The target is a bacterial SUI1 domain-containing protein.

Target sequence: MSKGDIIYSSDGSGKNIAKKKKKASYADIVPSETTLKLRIEKKGRGGKSVTVVFELPENPEYFKKLSKSLKSLCGTGGSFKDNQIEIQGDQREKIRPHLEKLGFIVKG

Starting minibinder: GIVTVNVTFKGFTITVTVPLPGDGDEELDEDEADNAVADAARAKIEEVLGKVFSEDEVQKVIQETFVAINNAMDENPGAKNIVINVVVKDD

Here is the predicted structure of the unmutated complex.
């Protein structure tokens, strides 16, 4: 049996079912013109902190990628959902400087 | 599926094997799968390297490992077995 089909196509030029959500064209993100906000939420039992980056402009592809870079930066898990980035733990000390280094205006 | 992460740093080698649910039920979405692999790798890196190296060095290894995981998982969606080899240089 093969090791699985390691076939990655961004949308499968077939833009089939998988790319239905890419119907909209989104404006490019210009960090110096973009304000991002940070907050801390307590989630679940146990009161685990989650750092949320919110009030994102509409560009899911960009911010999904940013979420992955933030997970790498912080060394922890996270997700992109509801046009917000969530990173496990209180990671503001790492996230704020990083976003500012990318050129974003950061409040929170 | 199974994701294996091999991390090498300053002569130390760490191997983490993370079983992931098959794709039969979409048990995990992309973030959950990435997080499961990344969390296991981070825990092992901290356990092993945290005893020997500084916090800054351990964080560097974790960061580079997460980049490799994200790239490998993004490039191999639906793969049953992925081996990710991460060689972290100390420059």
């Amino acid at each position: 049996m093969s090791k699985g089909d390691i076939i990655y196509s961004s949308d499968g030029s077939g833009k089939n079912i998988a790319k239905k959500k890419k119907k909209a064209s989104y404006a490019d993100i210009v960090p110096s013109e973009t304000t991002l906000k940070l907050r801390i939420e307590k989630k679940g039992r146990g009161g685990k902190s989650v750092t949320v980056v919110f009030e994102l402009p509409e560009n899911p592809e960009y911010f999904k990628k940013l979420s992955k870079s933030l997970k790498s930066l912080c060394g922890t898990g996270g997700s992109f959902k509801d046009n917000q980035i969530e990173i496990q733990g209180d990671q503001r000390e790492k996230i704020r400087p990083h976003l500012e280094k990318l050129g974003f205006i950061v409040k929170g | 599926g199974i994701v294996t992460v091999n991390v090498t740093f300053k002569g130390f080698t760490i191997t983490v094997t993370v079983p992931l649910p098959g794709d039969g039920d979409e048990e995990l979405d992309e973030d959950e799968a990435d997080n499961a692999v990344a969390d296991a790798a981070r825990a092992k890196i901290e356990e092993v390297l945290g005893k020997v190296f500084s916090e800054d060095e351990v964080q560097k290894v974790i960061q580079e490992t997460f980049v490799a995981i994200n790239n490998a998982m993004d490039e191999n969606p639906g793969a049953k077995n992925i081996v990710i080899n991460v060689v972290v240089k100390d420059d």

All structures and outcomes here come from computational prediction, not from experiment.

## Round 1

Does changing the binder's Ala79 to Tyr improve predicted binding?

Result: No, it is neither better nor worse, and the starting design remains the baseline. This loop alanine grazes target Ile6, while tyrosine finds no lasting partner. Elsewhere, binder Ala68 and Asn71 gain contacts with target Tyr8, and binder Asp74 stops resting against target Lys68.

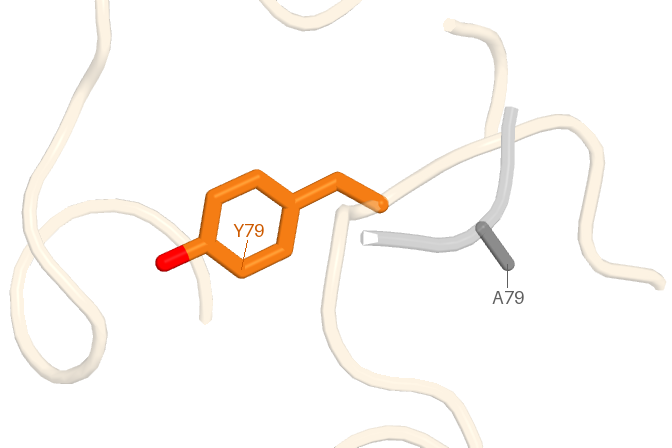
Ala79 to Tyr, with the old side chain gray and the new orange; target residues, blue in other close-ups, are too distant to be drawn. The close-ups each come from a single predicted structure, whose polar contacts are dashed; a bond that most other predictions lack is treated as absent in the text.

## Round 2

Do Asp34 to Trp and Asp74 to Val together make a better binder than the baseline?

Result: No, a poorer one is predicted. In the baseline, Asp34 in helix 1 lightly touches target Lys68 and Lys71, and Asp74 in helix 2 forms a salt bridge with that same Lys68. The variant cannot be placed reliably on the target. Removing acids beside lysines is a plausible cause, but neither substitution can be blamed alone.

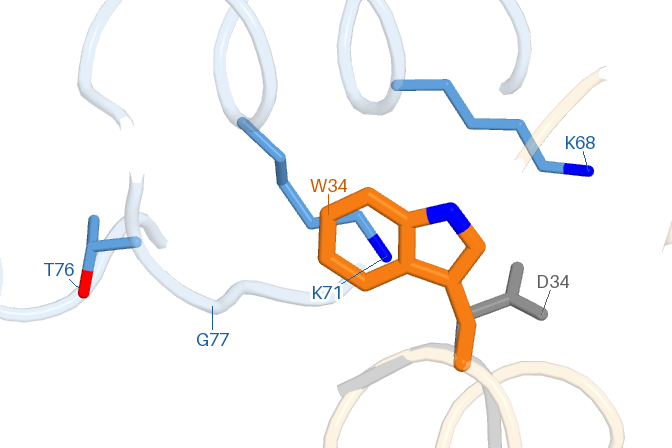
Asp34 to Trp, laid onto the earlier pose beside target Lys68, Lys71, Thr76 and Gly77.

## Round 3

Would Pro19 to Glu mature the binder's affinity?

Result: No, predicted affinity stays flat. Neither residue at this strand 2 position keeps contact with the target, so the added charge appears to have no partner there.

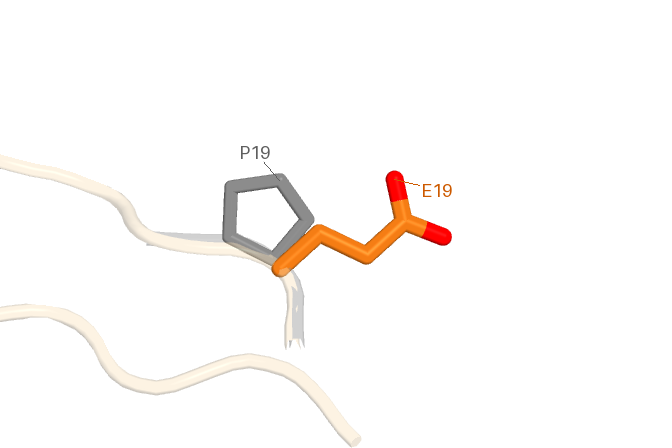
Pro19 to Glu, with no target residue near enough to draw.

## Round 4

Is a binder carrying Ile62 to His at least as good as the baseline?

Result: No, it is predicted to fall short. Ile62, in helix 2, only brushes target Gly75, yet histidine leaves the binding pose uncertain. So slight a contact hardly explains the loss; the more polar ring may disturb the binder's own packing.

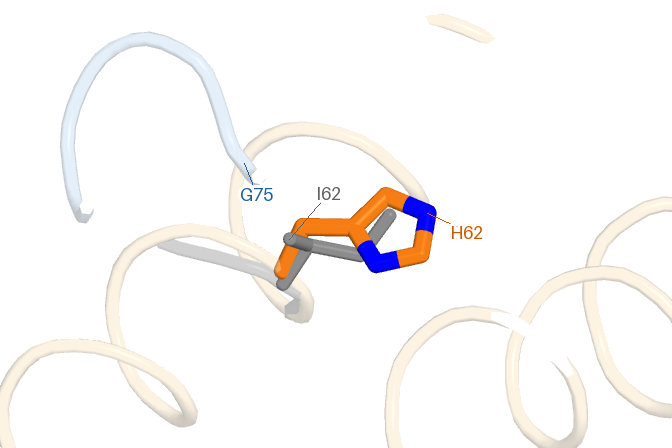
Ile62 to His, laid onto the earlier pose near target Gly75.

## Round 5

Is the binder stronger with Gln63 to Leu and Asp74 to Tyr?

Result: No, it is modelled as weaker. These helix 2 substitutions remove the amide that hydrogen-bonds to the backbone of target Leu73 and the acid that pairs with target Lys68, and no dependable pose emerges. Binder Asp74 is also replaced in round 2, which suggests its charge matters, though neither round isolates it.

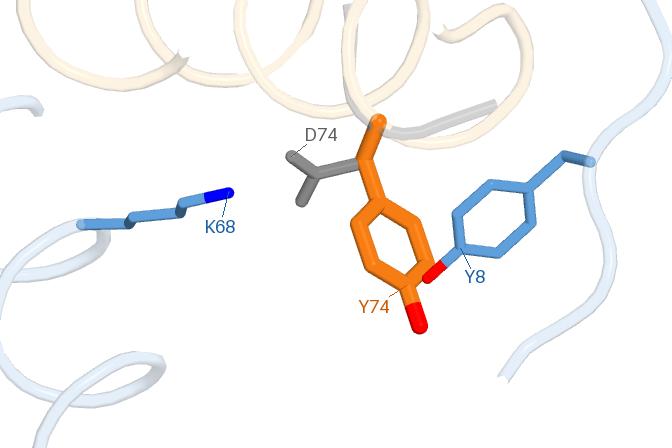
Asp74 to Tyr, laid onto the earlier pose near target Tyr8 and Lys68.

## Round 6

Does changing the binder's Asn76 to Val improve binding?

Result: No, computed binding is about the same. The loop asparagine has no steady partner, whereas valine leans against target Ile6. This hydrophobic contact seems to add too little, and the substitution is dropped.

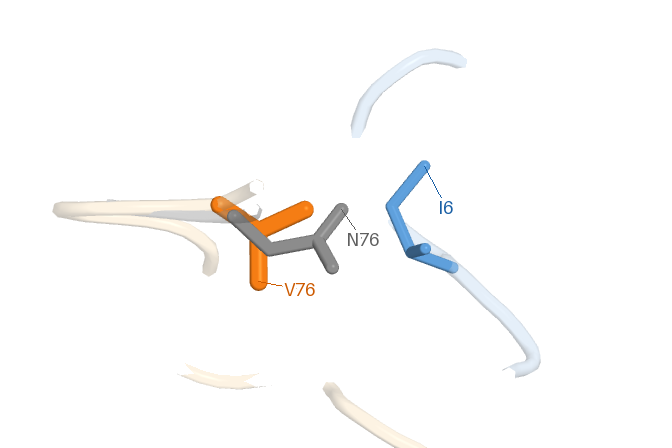
Asn76 to Val beside target Ile6.

## Round 7

Do Arg42 to Lys and Gln63 to Lys make a better binder?

Result: No, it is predicted to be on par with the baseline, which stays. In binder helix 1, Lys42 preserves arginine's hydrogen bond to the backbone of target Gly75 and also lies against that residue. Binder Lys63 loses the bond to target Leu73 and merely skims target Ser72, so that bond may be dispensable.

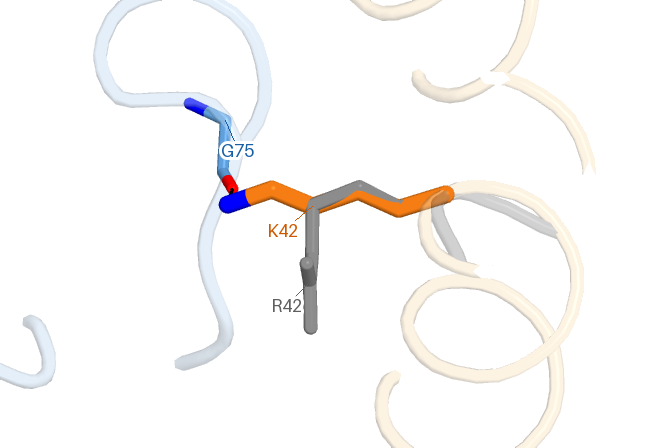
Arg42 to Lys beside target Gly75.

## Round 8

Would Phe66 to His mature the binder's affinity?

Result: No, it erodes predicted affinity. Phe66, in helix 2, covers target Ser72, Gly75 and Thr76, and with histidine the complex cannot be modelled confidently. These small residues leave backbone exposed, which a broad nonpolar ring probably covers better than a smaller, polar one.

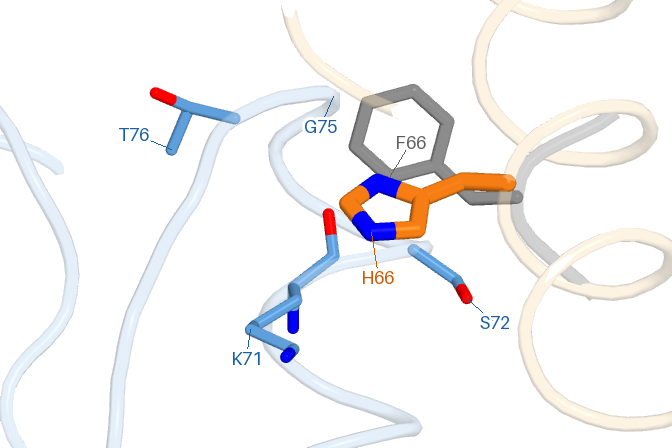
Phe66 to His, laid onto the earlier pose among target Lys71, Ser72, Gly75 and Thr76.

## Round 9

Is a binder carrying Asn70 to Gln at least as good as the baseline?

Result: Yes, it is predicted to surpass it, and becomes the new baseline. Both amides, in helix 2, rest against target Lys68 and hydrogen-bond to its backbone, but glutamine gives up a bond to target Ser72. Binder Ala68 and Asn71 gain contacts with target Tyr8, though these also appear in round 1 without a net benefit. The longer side chain may simply reach the backbone more comfortably.

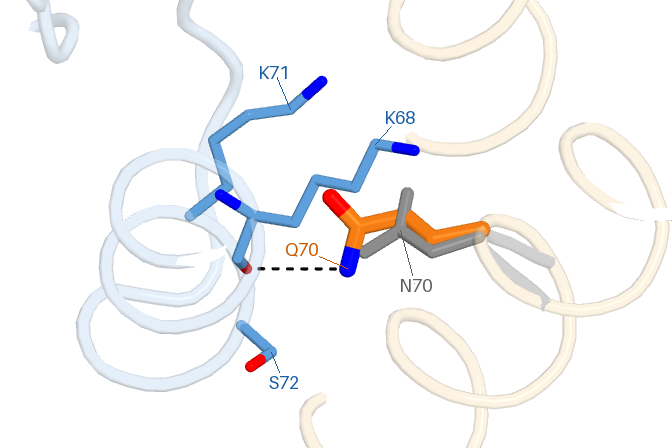
Asn70 to Gln beside target Lys68, Lys71 and Ser72.

## Round 10

Is the binder stronger with Thr15 to Glu and Asn85 to Asp?

Result: No, it is computed to be equivalent, and neither is kept. Position 15, in strand 2, has no steady target contact either way. In strand 3, Asn85 pairs its backbone with target Tyr8 and Ser10 and touches target Ser9, all of which aspartate loses. Other contacts with target Ile6, Tyr8 and Asp11 also vanish, suggesting that this N-terminal stretch contributes little.

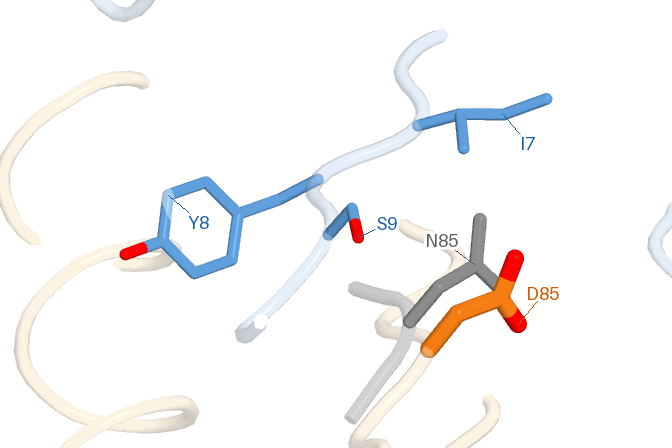
Asn85 to Asp near target Ile7, Tyr8 and Ser9.

## Round 11

Do the binder substitutions Asp34 to Glu and Val83 to Thr improve binding?

Result: Yes, an improvement is predicted, and both join the baseline. Asp34 only grazes target Lys71, but glutamate, one carbon longer, forms salt bridges with target Lys68 and Lys71, while binder Asp31 loses its bridge to the latter. In strand 3, Thr83 loses valine's backbone pairing with target Ile6 and Tyr8. Glutamate's reach is the likelier explanation, though this round cannot separate the substitutions.

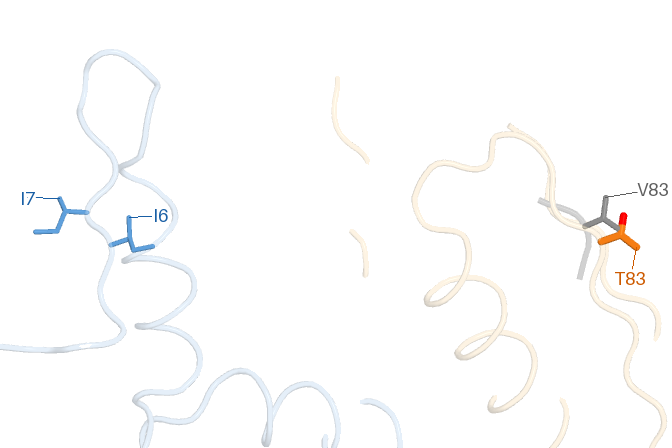
Val83 to Thr near target Ile6 and Ile7.

## Round 12

Does Glu26 to Lys make a better binder?

Result: No, the two are on par in the prediction, so the baseline stands. The pose shifts, but this loop position holds no target contact with either charge.

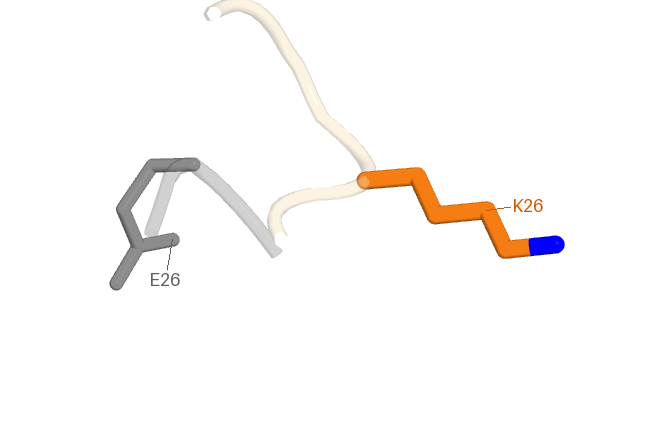
Glu26 to Lys, with no target residue close enough to show.

## Round 13

Would Glu34 to Tyr mature the binder's affinity?

Result: No, predicted affinity drops sharply. Tyrosine cannot reproduce glutamate's salt bridges to target Lys68 and Lys71, and the variant has no reliable placement. This single substitution suggests that the lysine pair favors a flexible acid over a bulky neutral ring.

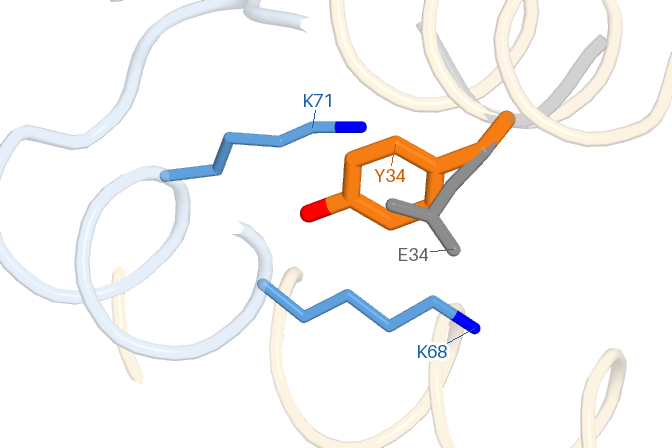
Glu34 to Tyr, laid onto the earlier pose beside target Lys68 and Lys71.

## Round 14

Is a binder carrying Gln63 to Phe at least as good as the baseline?

Result: Yes, it surpasses it in predicted binding and is carried forward. The hydrogen bond to the backbone of target Leu73 gives way to a ring lying against target Ser72 and Leu73. Burying this patch appears to be worth more than the bond. Leucine, also hydrophobic, is tried here in round 5, but the accompanying loss of binder Asp74 obscures its effect.

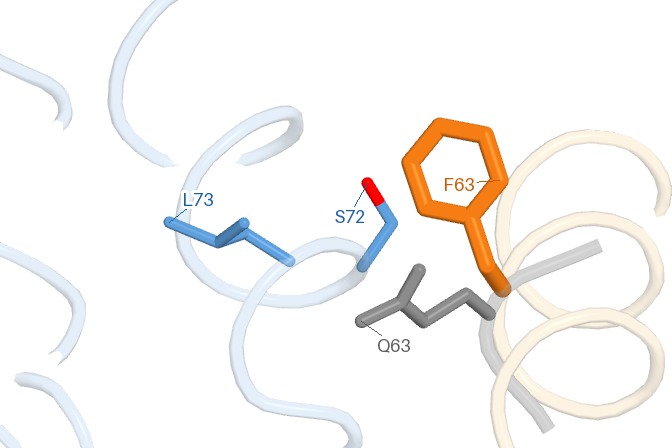
Gln63 to Phe beside target Ser72 and Leu73.

## Round 15

Is the binder stronger with Ala79 to Leu?

Result: Yes, it is modelled as stronger, and Leu79 enters the baseline. Neither residue in this loop steadily touches the target, so contacts do not explain the gain. Size alone seems insufficient, since tyrosine makes no difference in round 1.

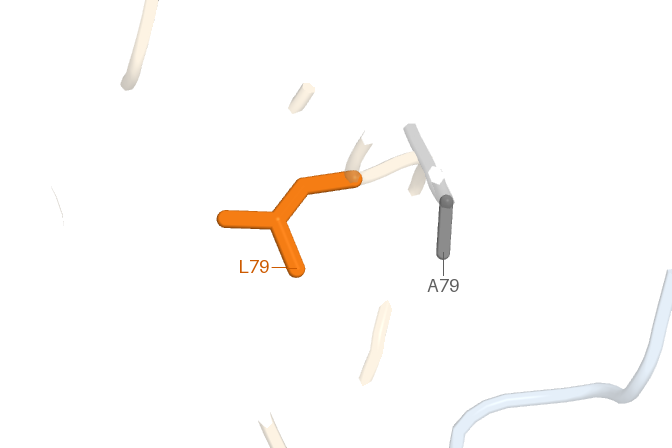
Ala79 to Leu, with no target residue within drawing distance.

## Round 16

Does changing the binder's Asn85 to Phe improve binding?

Result: No, a regression is predicted, and asparagine stays. In this baseline, Asn85 no longer holds a target contact, and phenylalanine only skims target Tyr8, Ser9 and Ser10. Since aspartate is tolerated in round 10, the cost may come from leaving a large hydrophobic ring poorly buried.

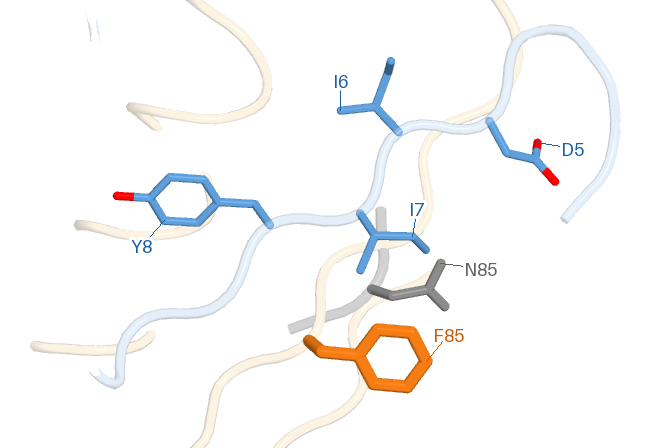
Asn85 to Phe near target Asp5, Ile6, Ile7 and Tyr8.

## Round 17

Do Glu34 to Asp and Lys89 to His make a better binder?

Result: No, a poorer one is predicted, and neither is kept. The shorter acid loses the salt bridges to target Lys68 and Lys71, only brushing the latter. The pose shifts, and binder Gln70 gains a hydrogen bond to target Ser72. Loop position 89 has no steady target contact either way, so lost reach at position 34 is the probable, though not isolated, cause.

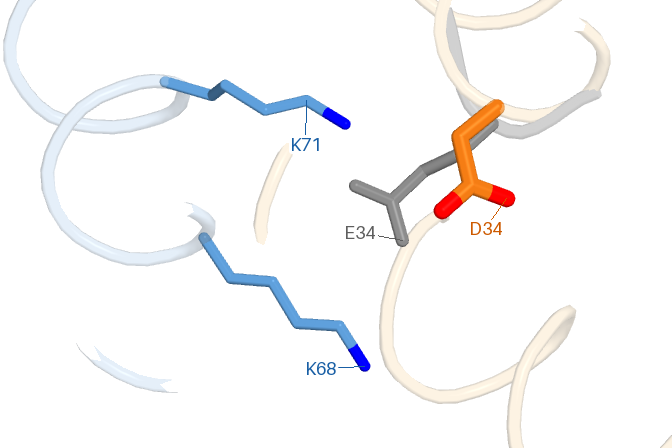
Glu34 to Asp beside target Lys68 and Lys71.

## What the predictions favor

The best design is the baseline from round 15, predicted to bind far better than the start. It carries Asp34 to Glu, Gln63 to Phe, Asn70 to Gln, Ala79 to Leu and Val83 to Thr.

Final sequence: GIVTVNVTFKGFTITVTVPLPGDGDEELDEDEAENAVADAARAKIEEVLGKVFSEDEVQKVIFETFVAIQNAMDENPGLKNITINVVVKDD

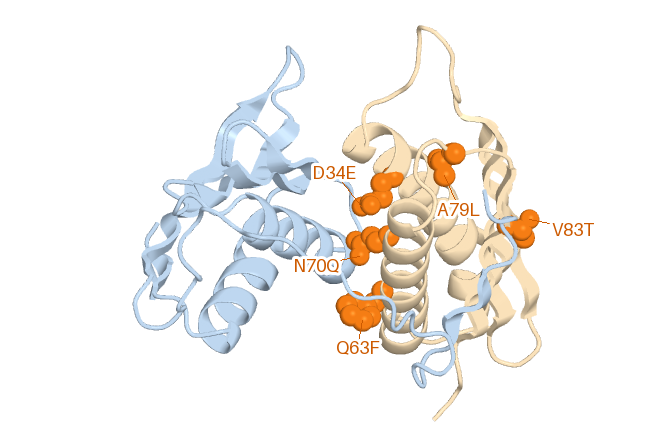
The final complex, with the target pale blue, the binder pale orange and side chains that differ from the start as orange spheres.

The predictions favor acids facing the target's helical lysines. Binder Glu30 and Asp74 pair with target Lys68, binder Asp31 with target Lys64, and binder Glu34 is long enough to reach both target Lys68 and Lys71. Amides supply hydrogen bonds: binder Asn35 to target Lys71 and the Gly78 backbone, and binder Gln70 to the backbone of target Lys68. Positions 30, 31 and 35 are never varied, so their roles rest on modelled contacts alone.

The target patch from Ser72 to Thr76 favors nonpolar rings, supplied by binder Phe63 and Phe66. Leucine is also favored at binder position 79, for reasons the contacts do not reveal.

On the binder, the predictions argue against a shorter acid or an aromatic at 34, histidine at 62 or 66, phenylalanine at 85 and, less certainly, losing the acid at 74. Contacts with the target's N-terminal stretch bring no consistent gain, so the priority is acids that reach the lysines and rings that cover the patch beside them.